# Mutations in a helical minibinder against a Butyrivibrio DUF5082 protein

A phenylalanine on one of the target's helices stood out in the binding site, lying against leucine, arginine and phenylalanine side chains of the starting design. The target was a DUF5082 domain-containing protein from Butyrivibrio, possibly a single domain of it, and the binder was an 89-residue minibinder.

Target sequence: MGLHSRLAEKEHEKREYEQDLAECEESYDFISQKRRIIEEDIYQPDKAFDMTSSGDWYGKLEQDADNFRNDLCSKTSIILSNTSEHLNDLQKVMERLRELIRECEEEIAALEEEIRERERRDNA

Starting binder sequence: MLWKEILADLIDLLGRLLKFGLEFAYDSTDDDDSRKVGEKFKKFVMKAMKLVGLVMELVEHINKFVNDDDTDDDDDRRRRRRRRRRRRR

A model of the two together, with the target as the first chain:
């Protein structure tokens, strides 16, 4: 395989990694925004809400409402945890993609120098 | 926990919440305390519905994102590490 073919293949590989990285960055921002909304608008208010102290609920109704609050809080906590795990995994993928892009850049530079050296030798 | 299971659990919670609201409507007296309880119950329903909506957006997005590597014949051979790491973690 010639030097120019190898350069073209590596440039293509780099562009594919760059596209993957951009997709990961968009996904990270989207998921992070939804996680923040869930935590701020649902989890924290639900956790802080005192169903029993205001006197608005009746006996059994009060117990059932508090059970629903606890259930919602528990499910929201699981959702936040799973979302954080996905965000952490996504960060690891993005960091690896950045490393792969840097490796492609180094190989491209090396191939470009090799091509220039061959052209100098051929013109001598 | 699989996101499909989480979504199913949330839909079940919403169903139980709606059934609770119907039972409250049948058992309630027509007074000011019943109105206050109804308003707080509505707030719980609205929060649960918002959470379901947000989780549905997350599930749809994550499924779409994972399936980007399932383009026809030439995915996976390019070592899409994001997809494999997600499946293992």

That phenylalanine, target Phe68, faced the binder's first helix. The second helix ran along target Ile31, Ile38 and Ile42 and past the acidic Asp41 and Asp46, while the arginine-rich third helix touched target Glu16. All structures and effects described here were computed, and none was confirmed by experiment. Each trial made one mutation in the best binder so far, called the reference, and was compared with it.

## Trial 1: Val37His

Binder Val37, in the second helix, lay against target Trp57 and Leu61. Replacing it with histidine was predicted to leave binding essentially unchanged. His37 hydrogen-bonded to the backbone of target Asp56 and Trp57, but binder Lys40 lost its hydrogen bond to target Ser54 and its contact with Trp57. Gains and losses may have cancelled, and the starting design remained the reference.

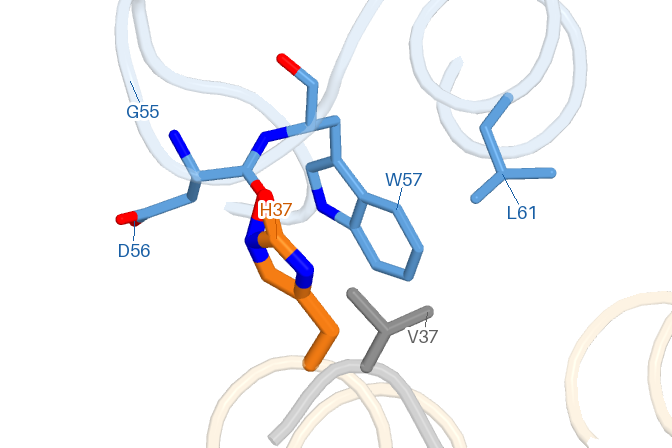
Val37His beside target Asp56, Trp57 and Leu61, with the old side chain in gray, the new one in orange and target residues in blue. Throughout, dashed lines are the polar contacts of just the one model drawn; the discussion ignores those that don't recur across predictions.

## Trial 2: Phe20Ile

In the first helix, binder Phe20 contacted target Leu61, Asp64 and Phe68. The mutation to isoleucine was predicted to weaken binding and was dropped. Ile20 made no lasting contact with the target. Although still hydrophobic, the shorter, branched side chain probably could not span the gap that the ring had filled.

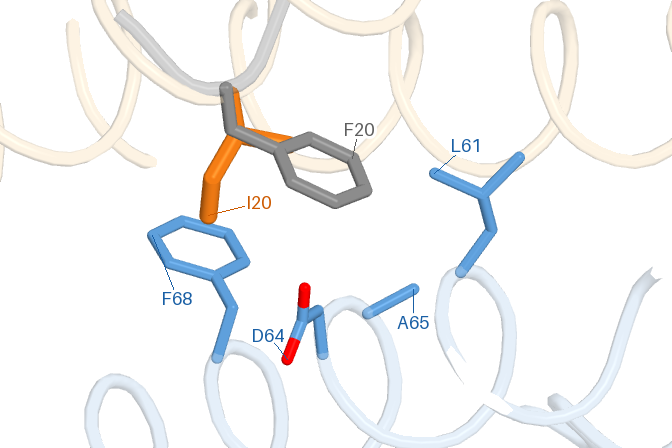
Phe20Ile with target Leu61, Asp64, Ala65 and Phe68.

## Trial 3: Leu58Gln

Binder Leu58 rested on target Ile31 and Lys34 from the second helix. Glutamine here was computed to be unfavorable, so leucine stayed. Gln58 kept the contact with Lys34 but lost Ile31, which binder Ile62 now touched. A polar amide was likely a poor partner for this hydrocarbon surface.

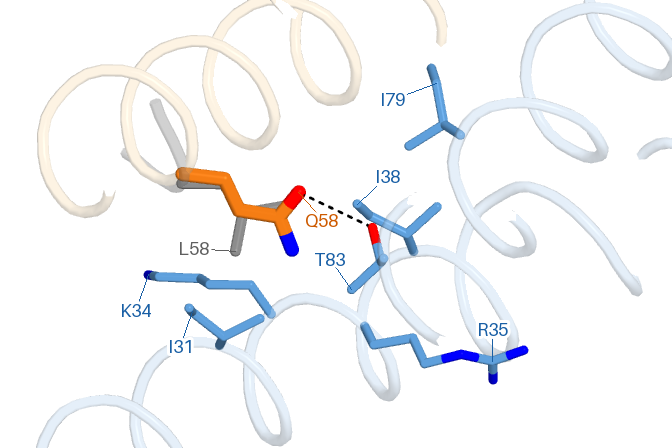
Leu58Gln among target residues including Ile31, Lys34 and Ile38.

## Trial 4: Lys47Arg

Binder Lys47, midway along the second helix, formed a salt bridge with target Asp46. Arginine was predicted to strengthen binding, and this design became the reference. Arg47 preserved the salt bridge and added contact with target Pro45. Binder Phe44 also gained target Asp46 and Phe68, and binder Phe20 gained target Ala65, although binder Lys40 lost its hydrogen bond to target Ser54. The broad guanidinium group may have helped by covering more surface while supplying the same charge.

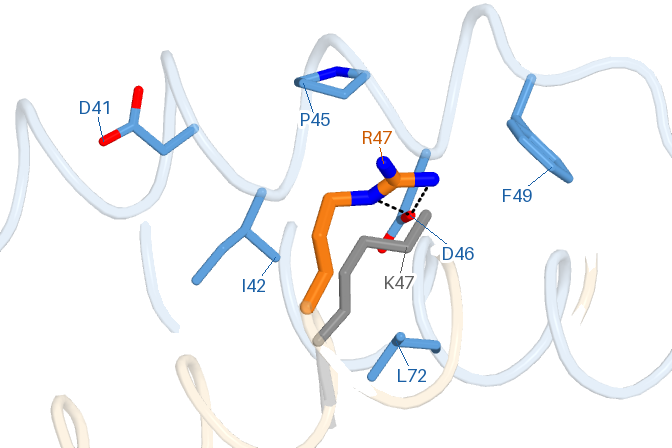
Lys47Arg near target Ile42, Pro45 and Asp46.

## Trial 5: Arg84Lys

Binder Arg84 sat in the third helix without a persistent target contact. The exchange for lysine was computed to be neutral and was not kept. Lys84 likewise stayed clear of the target, and little effect would be expected from a distant mutation that conserves charge.

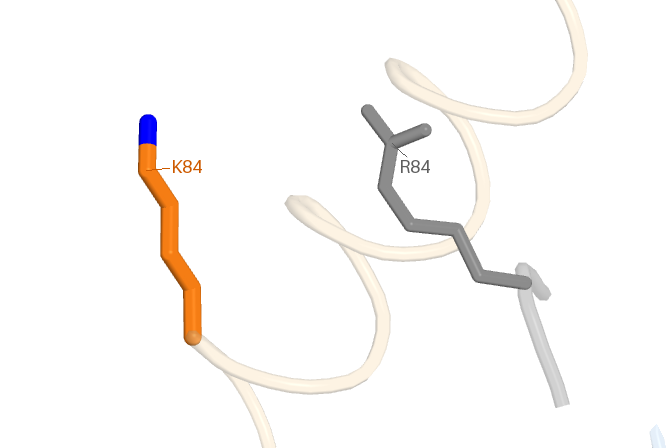
Arg84Lys, with the old binder laid onto the new pose and no target residue close enough to draw.

## Trial 6: Leu51Met

From the second helix, binder Leu51 reached into a patch formed by target Ile38, Ile42, Thr76 and Ile79. With methionine, binding was predicted to weaken, and the reference was retained. Met51 of the binder touched the same residues, so its contacts did not explain the result. Leucine may have fitted the patch more snugly than the flexible, unbranched methionine.

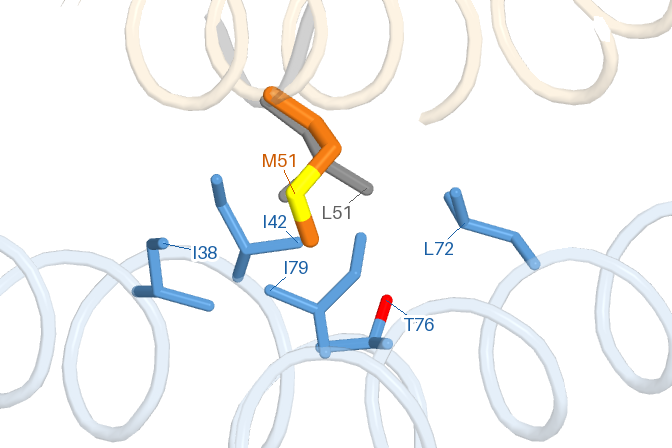
Leu51Met with target Ile38, Ile42, Leu72, Thr76 and Ile79.

## Trial 7: Ile6Leu

Near the start of the first helix, binder Ile6 touched target Ile79. Leucine made no appreciable difference to predicted binding and was not adopted. Leu6 contacted target Ile78 and Asn82 instead, suggesting that either aliphatic shape could find a partner at this edge of the site.

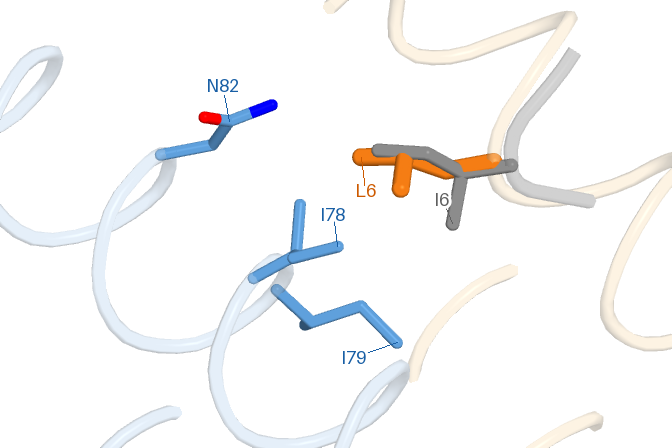
Ile6Leu beside target Ile78, Ile79 and Asn82.

## Trial 8: Lys50Glu

Binder Lys50, in the second helix, paired with target Asp41 through a salt bridge and lay against target Ile42. Reversing its charge was computed to be about neutral, and lysine was retained. Glu50 kept the Ile42 contact but placed a negative charge near Asp41. The original pair apparently contributed little, perhaps because water screened these charges.

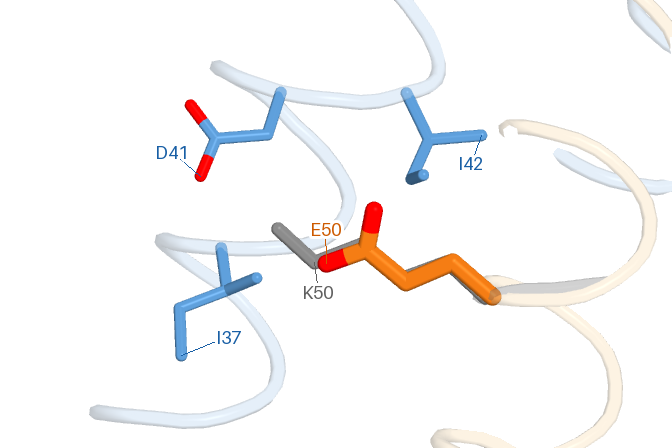
Lys50Glu with target Ile37, Asp41 and Ile42.

## Trial 9: Phe20Tyr

In the reference, binder Phe20 contacted target Leu61, Asp64, Ala65 and Phe68. Tyrosine was predicted neither to strengthen nor to weaken binding, so phenylalanine remained. Tyr20 kept these partners except Ala65 and hydrogen-bonded to the backbone of Leu61. Together with the isoleucine result, this suggested that the aromatic ring mattered, whereas the hydroxyl brought no net benefit.

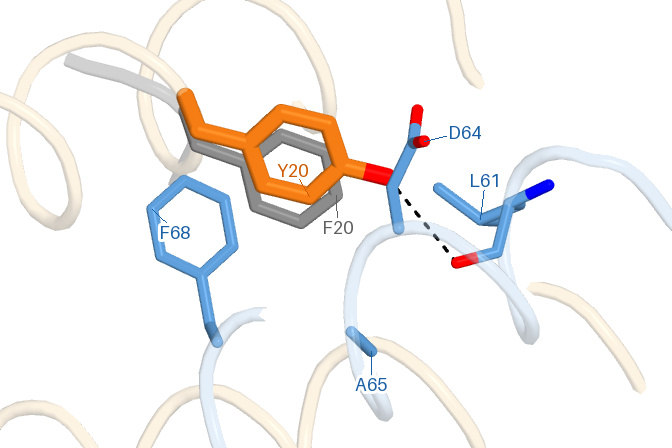
Phe20Tyr against target Leu61, Asp64, Ala65 and Phe68.

## Trial 10: Phe44Leu

Binder Phe44 projected from the second helix toward target Asp46, Phe68, Arg69 and Leu72. Predicted binding held steady with leucine, which was not carried forward. Leu44 retained only Arg69 of those partners, but it reached target Phe49, as did binder Lys43. This rearrangement may have compensated for the missing ring.

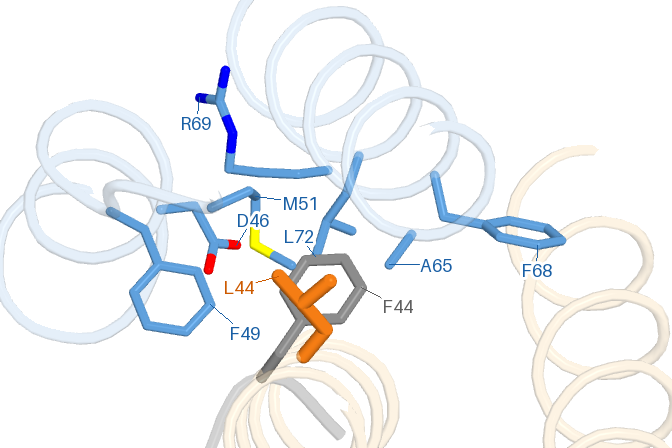
Phe44Leu among target residues including Phe49, Phe68, Arg69 and Leu72.

## Trial 11: Arg82Lys

Binder Arg82, in the third helix, had no stable partner on the target. Lysine was computed to have no notable effect, and the reference stood. Lys82 also remained outside the interface, which probably explained the indifference.

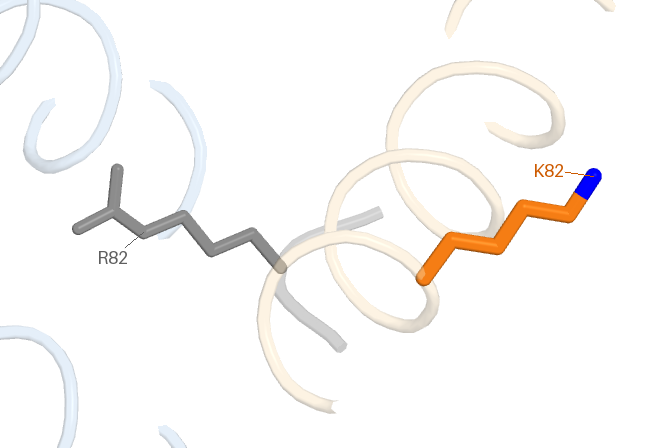
Arg82Lys, shown with the old binder superimposed on the new pose and no target residue within drawing range.

## Trial 12: Val37Lys

In the reference, binder Val37 only grazed target Leu61. Lysine was computed to be favorable and joined Lys47Arg in a new reference. Lys37 lay along target Met51 and Glu62 and formed a salt bridge with Glu62, while binder Arg47 gained contact with target Ile42. Length and a positive tip probably let lysine engage an acidic partner that neither valine nor histidine had reached.

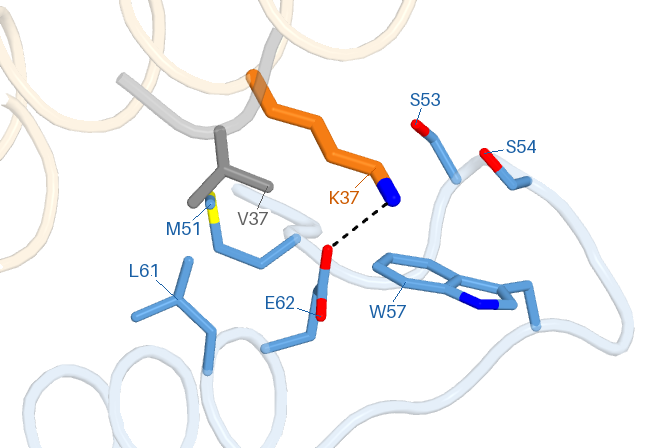
Val37Lys with target Met51, Trp57, Leu61 and Glu62.

## Trial 13: Arg84Lys

This mutation was repeated in the reference carrying Lys37, where binder Arg84 still lay away from the target. Binding was again predicted to be unaffected, and arginine stayed. Lys84 formed no lasting contact, consistent with the earlier trial.

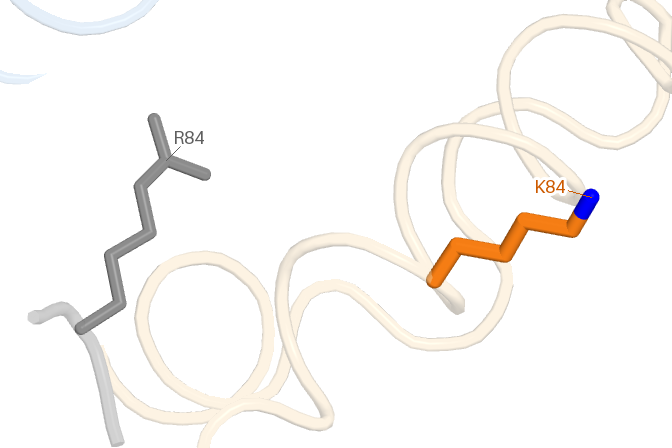
Arg84Lys, with the old binder overlaid on the new pose and no target residue near enough to show.

## Trial 14: Lys40Ile

Binder Lys40, a helical turn from Lys37, touched Phe49 in a target loop. Isoleucine was predicted to weaken binding and was discarded. Ile40 kept Phe49 and added target Trp57, but binder Lys37, Phe41 and Leu51 lost packing against target Glu62, Ala65 and Leu72, respectively. The branched side chain may have shifted the second helix. Removing a positive charge near an acidic part of the target could also have contributed.

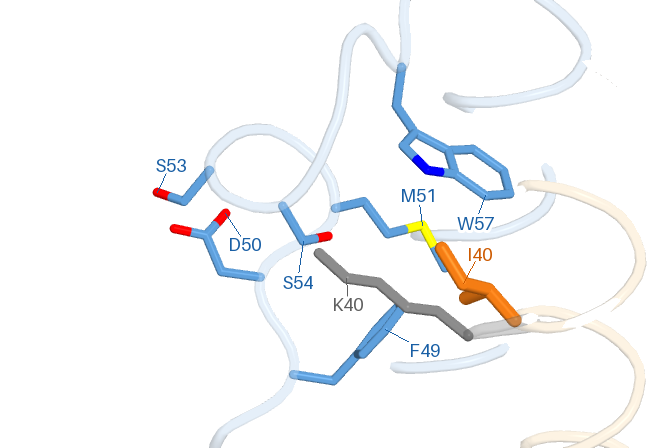
Lys40Ile beside target Phe49, Asp50, Met51 and Trp57.

## Trial 15: Arg77Ile

Binder Arg77, in the third helix, brushed target Glu16. Isoleucine was computed to be neither favorable nor unfavorable and was not retained. Ile77 contacted target Tyr17, Arg96 and Leu97. Binder Asp74 gained a salt bridge with target Arg96, while binder Asp72 approached the like-charged target Asp89. The new contacts may have been too peripheral to matter, or were offset by that repulsion.

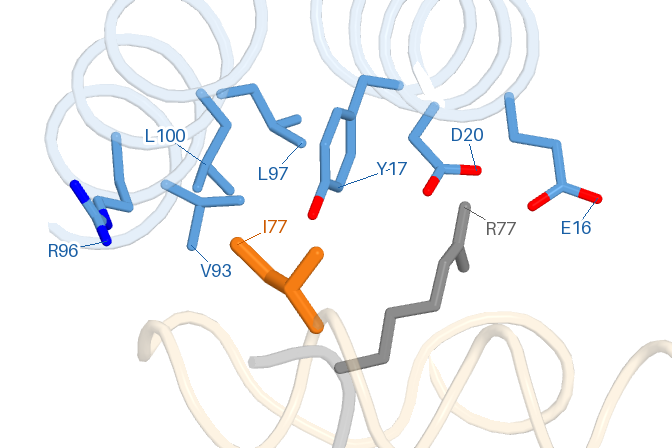
Arg77Ile near target Glu16, Tyr17, Arg96 and Leu97.

## Trial 16: Leu17Trp

Binder Leu17 met target Phe68 from the middle of the first helix. Tryptophan was predicted to weaken binding greatly, and leucine was kept. Trp17 touched target Phe68 and Arg69, but binder Phe44 lost Phe68, and binder Lys37 and Phe41 lost packing against target Glu62 and Ala65. The bulky indole probably crowded the interface and displaced its neighbors on the second helix.

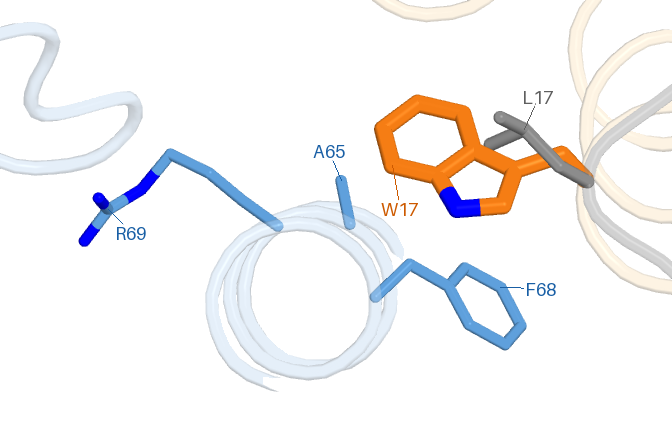
Leu17Trp with target Ala65, Phe68 and Arg69.

## Trial 17: Leu13Val

One turn earlier in that helix, binder Leu13 contacted target Phe68, Asp71, Leu72 and Lys75. Shortening it to valine left predicted binding much as it was, and the reference did not change. Val13 kept Leu72 and Lys75 but no longer reached Phe68 or Asp71. Other binder side chains still covered Phe68, which may have made the loss tolerable.

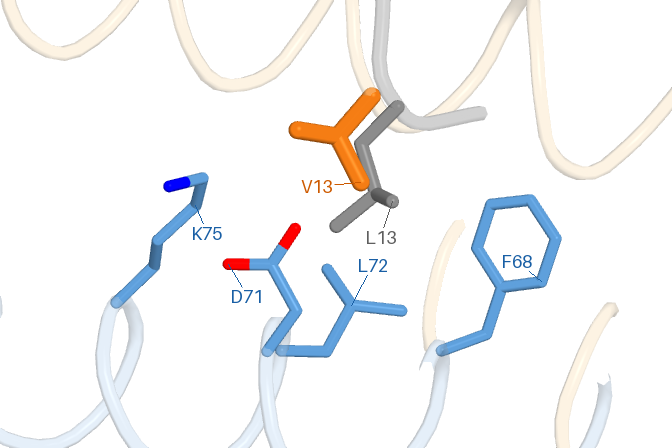
Leu13Val facing target Phe68, Asp71, Leu72 and Lys75.

## Trial 18: Leu10Gln

Binder Leu10, also in the first helix, rested against target Lys75 and Ile79. Glutamine was computed to be strongly unfavorable and was rejected. Gln10 made only marginal contact with Ile79. Binder Trp3 also lost Ile79, and binder Leu13 lost target Asp71 and Lys75. A polar amide in this hydrophobic contact likely loosened the adjoining stretch of helix.

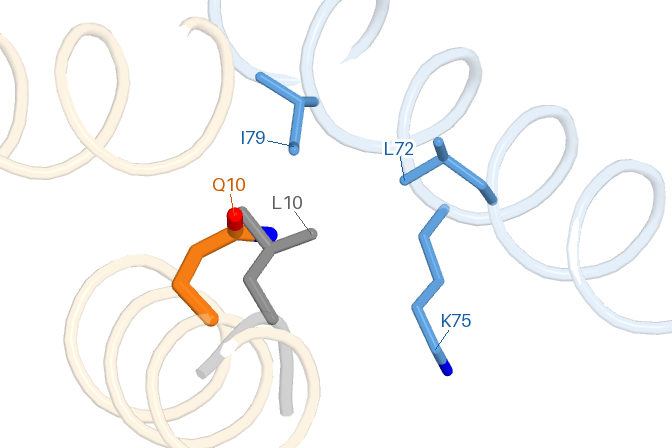
Leu10Gln with target Leu72, Lys75 and Ile79.

## Trial 19: Glu57Lys

Binder Glu57, in the second helix, formed a salt bridge with target Lys34. The charge reversal was predicted to have little effect on binding and was not adopted. Lys57 lost the bridge and only skimmed target Phe30 and Lys34. As at binder position 50, the pair seemed dispensable, possibly because it was exposed to water.

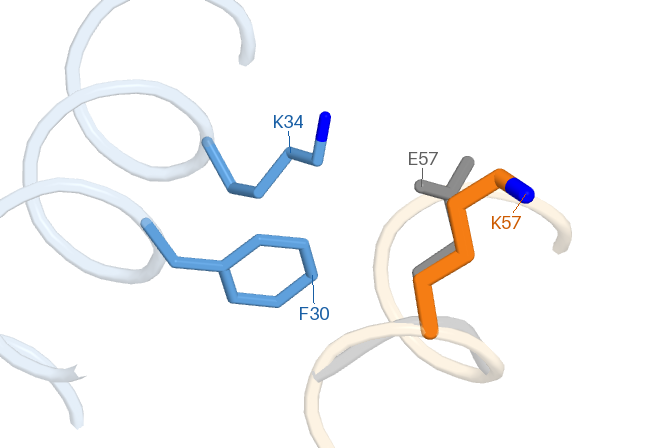
Glu57Lys beside target Phe30 and Lys34.

## The final design

The best design carried Val37Lys+Lys47Arg. It was predicted to bind far more strongly than the starting design, and its interface was modelled with confidence.

Final binder sequence: MLWKEILADLIDLLGRLLKFGLEFAYDSTDDDDSRKKGEKFKKFVMRAMKLVGLVMELVEHINKFVNDDDTDDDDDRRRRRRRRRRRRR

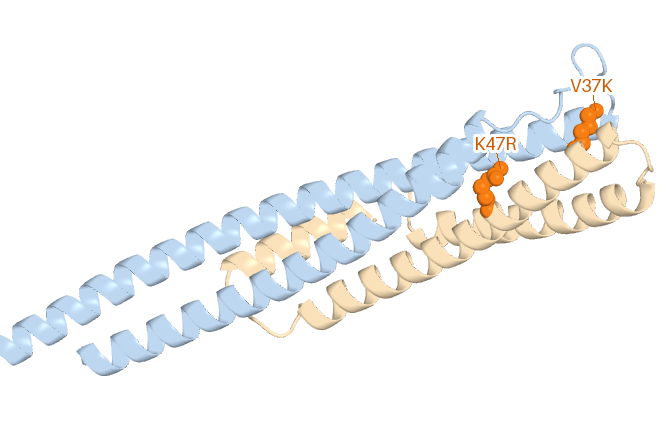
The final complex, with the target in pale blue, the binder in pale orange and the side chains that differ from the start as orange spheres.

## What the predictions favored

The predictions favored a closely fitted hydrophobic face across the binder's first two helices. It included leucine at position 10 against target Ile79, leucine at 17 against target Phe68, and an aromatic ring at 20 reaching target Leu61 and Phe68. On the second helix, leucine was preferred at 51 for the target's Ile38, Ile42 and Ile79 patch, and at 58 for target Ile31. Binder positions 6, 13 and 44 tolerated the alternative hydrophobic residues tried.

Both computed gains came from long, positive side chains that combined a salt bridge with packing. Binder Lys37 engaged target Glu62 and Met51, and binder Arg47 engaged target Asp46 and Pro45. Lysine was also preferred to isoleucine at binder position 40. Charge pairing alone was a poor guide, since reversals at binder positions 50 and 57 were computed to be neutral, as were the mutations in the third helix.

The predictions argued most strongly against a polar residue such as glutamine at binder position 10 and the bulk of tryptophan at 17. They also disfavored glutamine at 58, methionine at 51, and isoleucine at 20 or 40.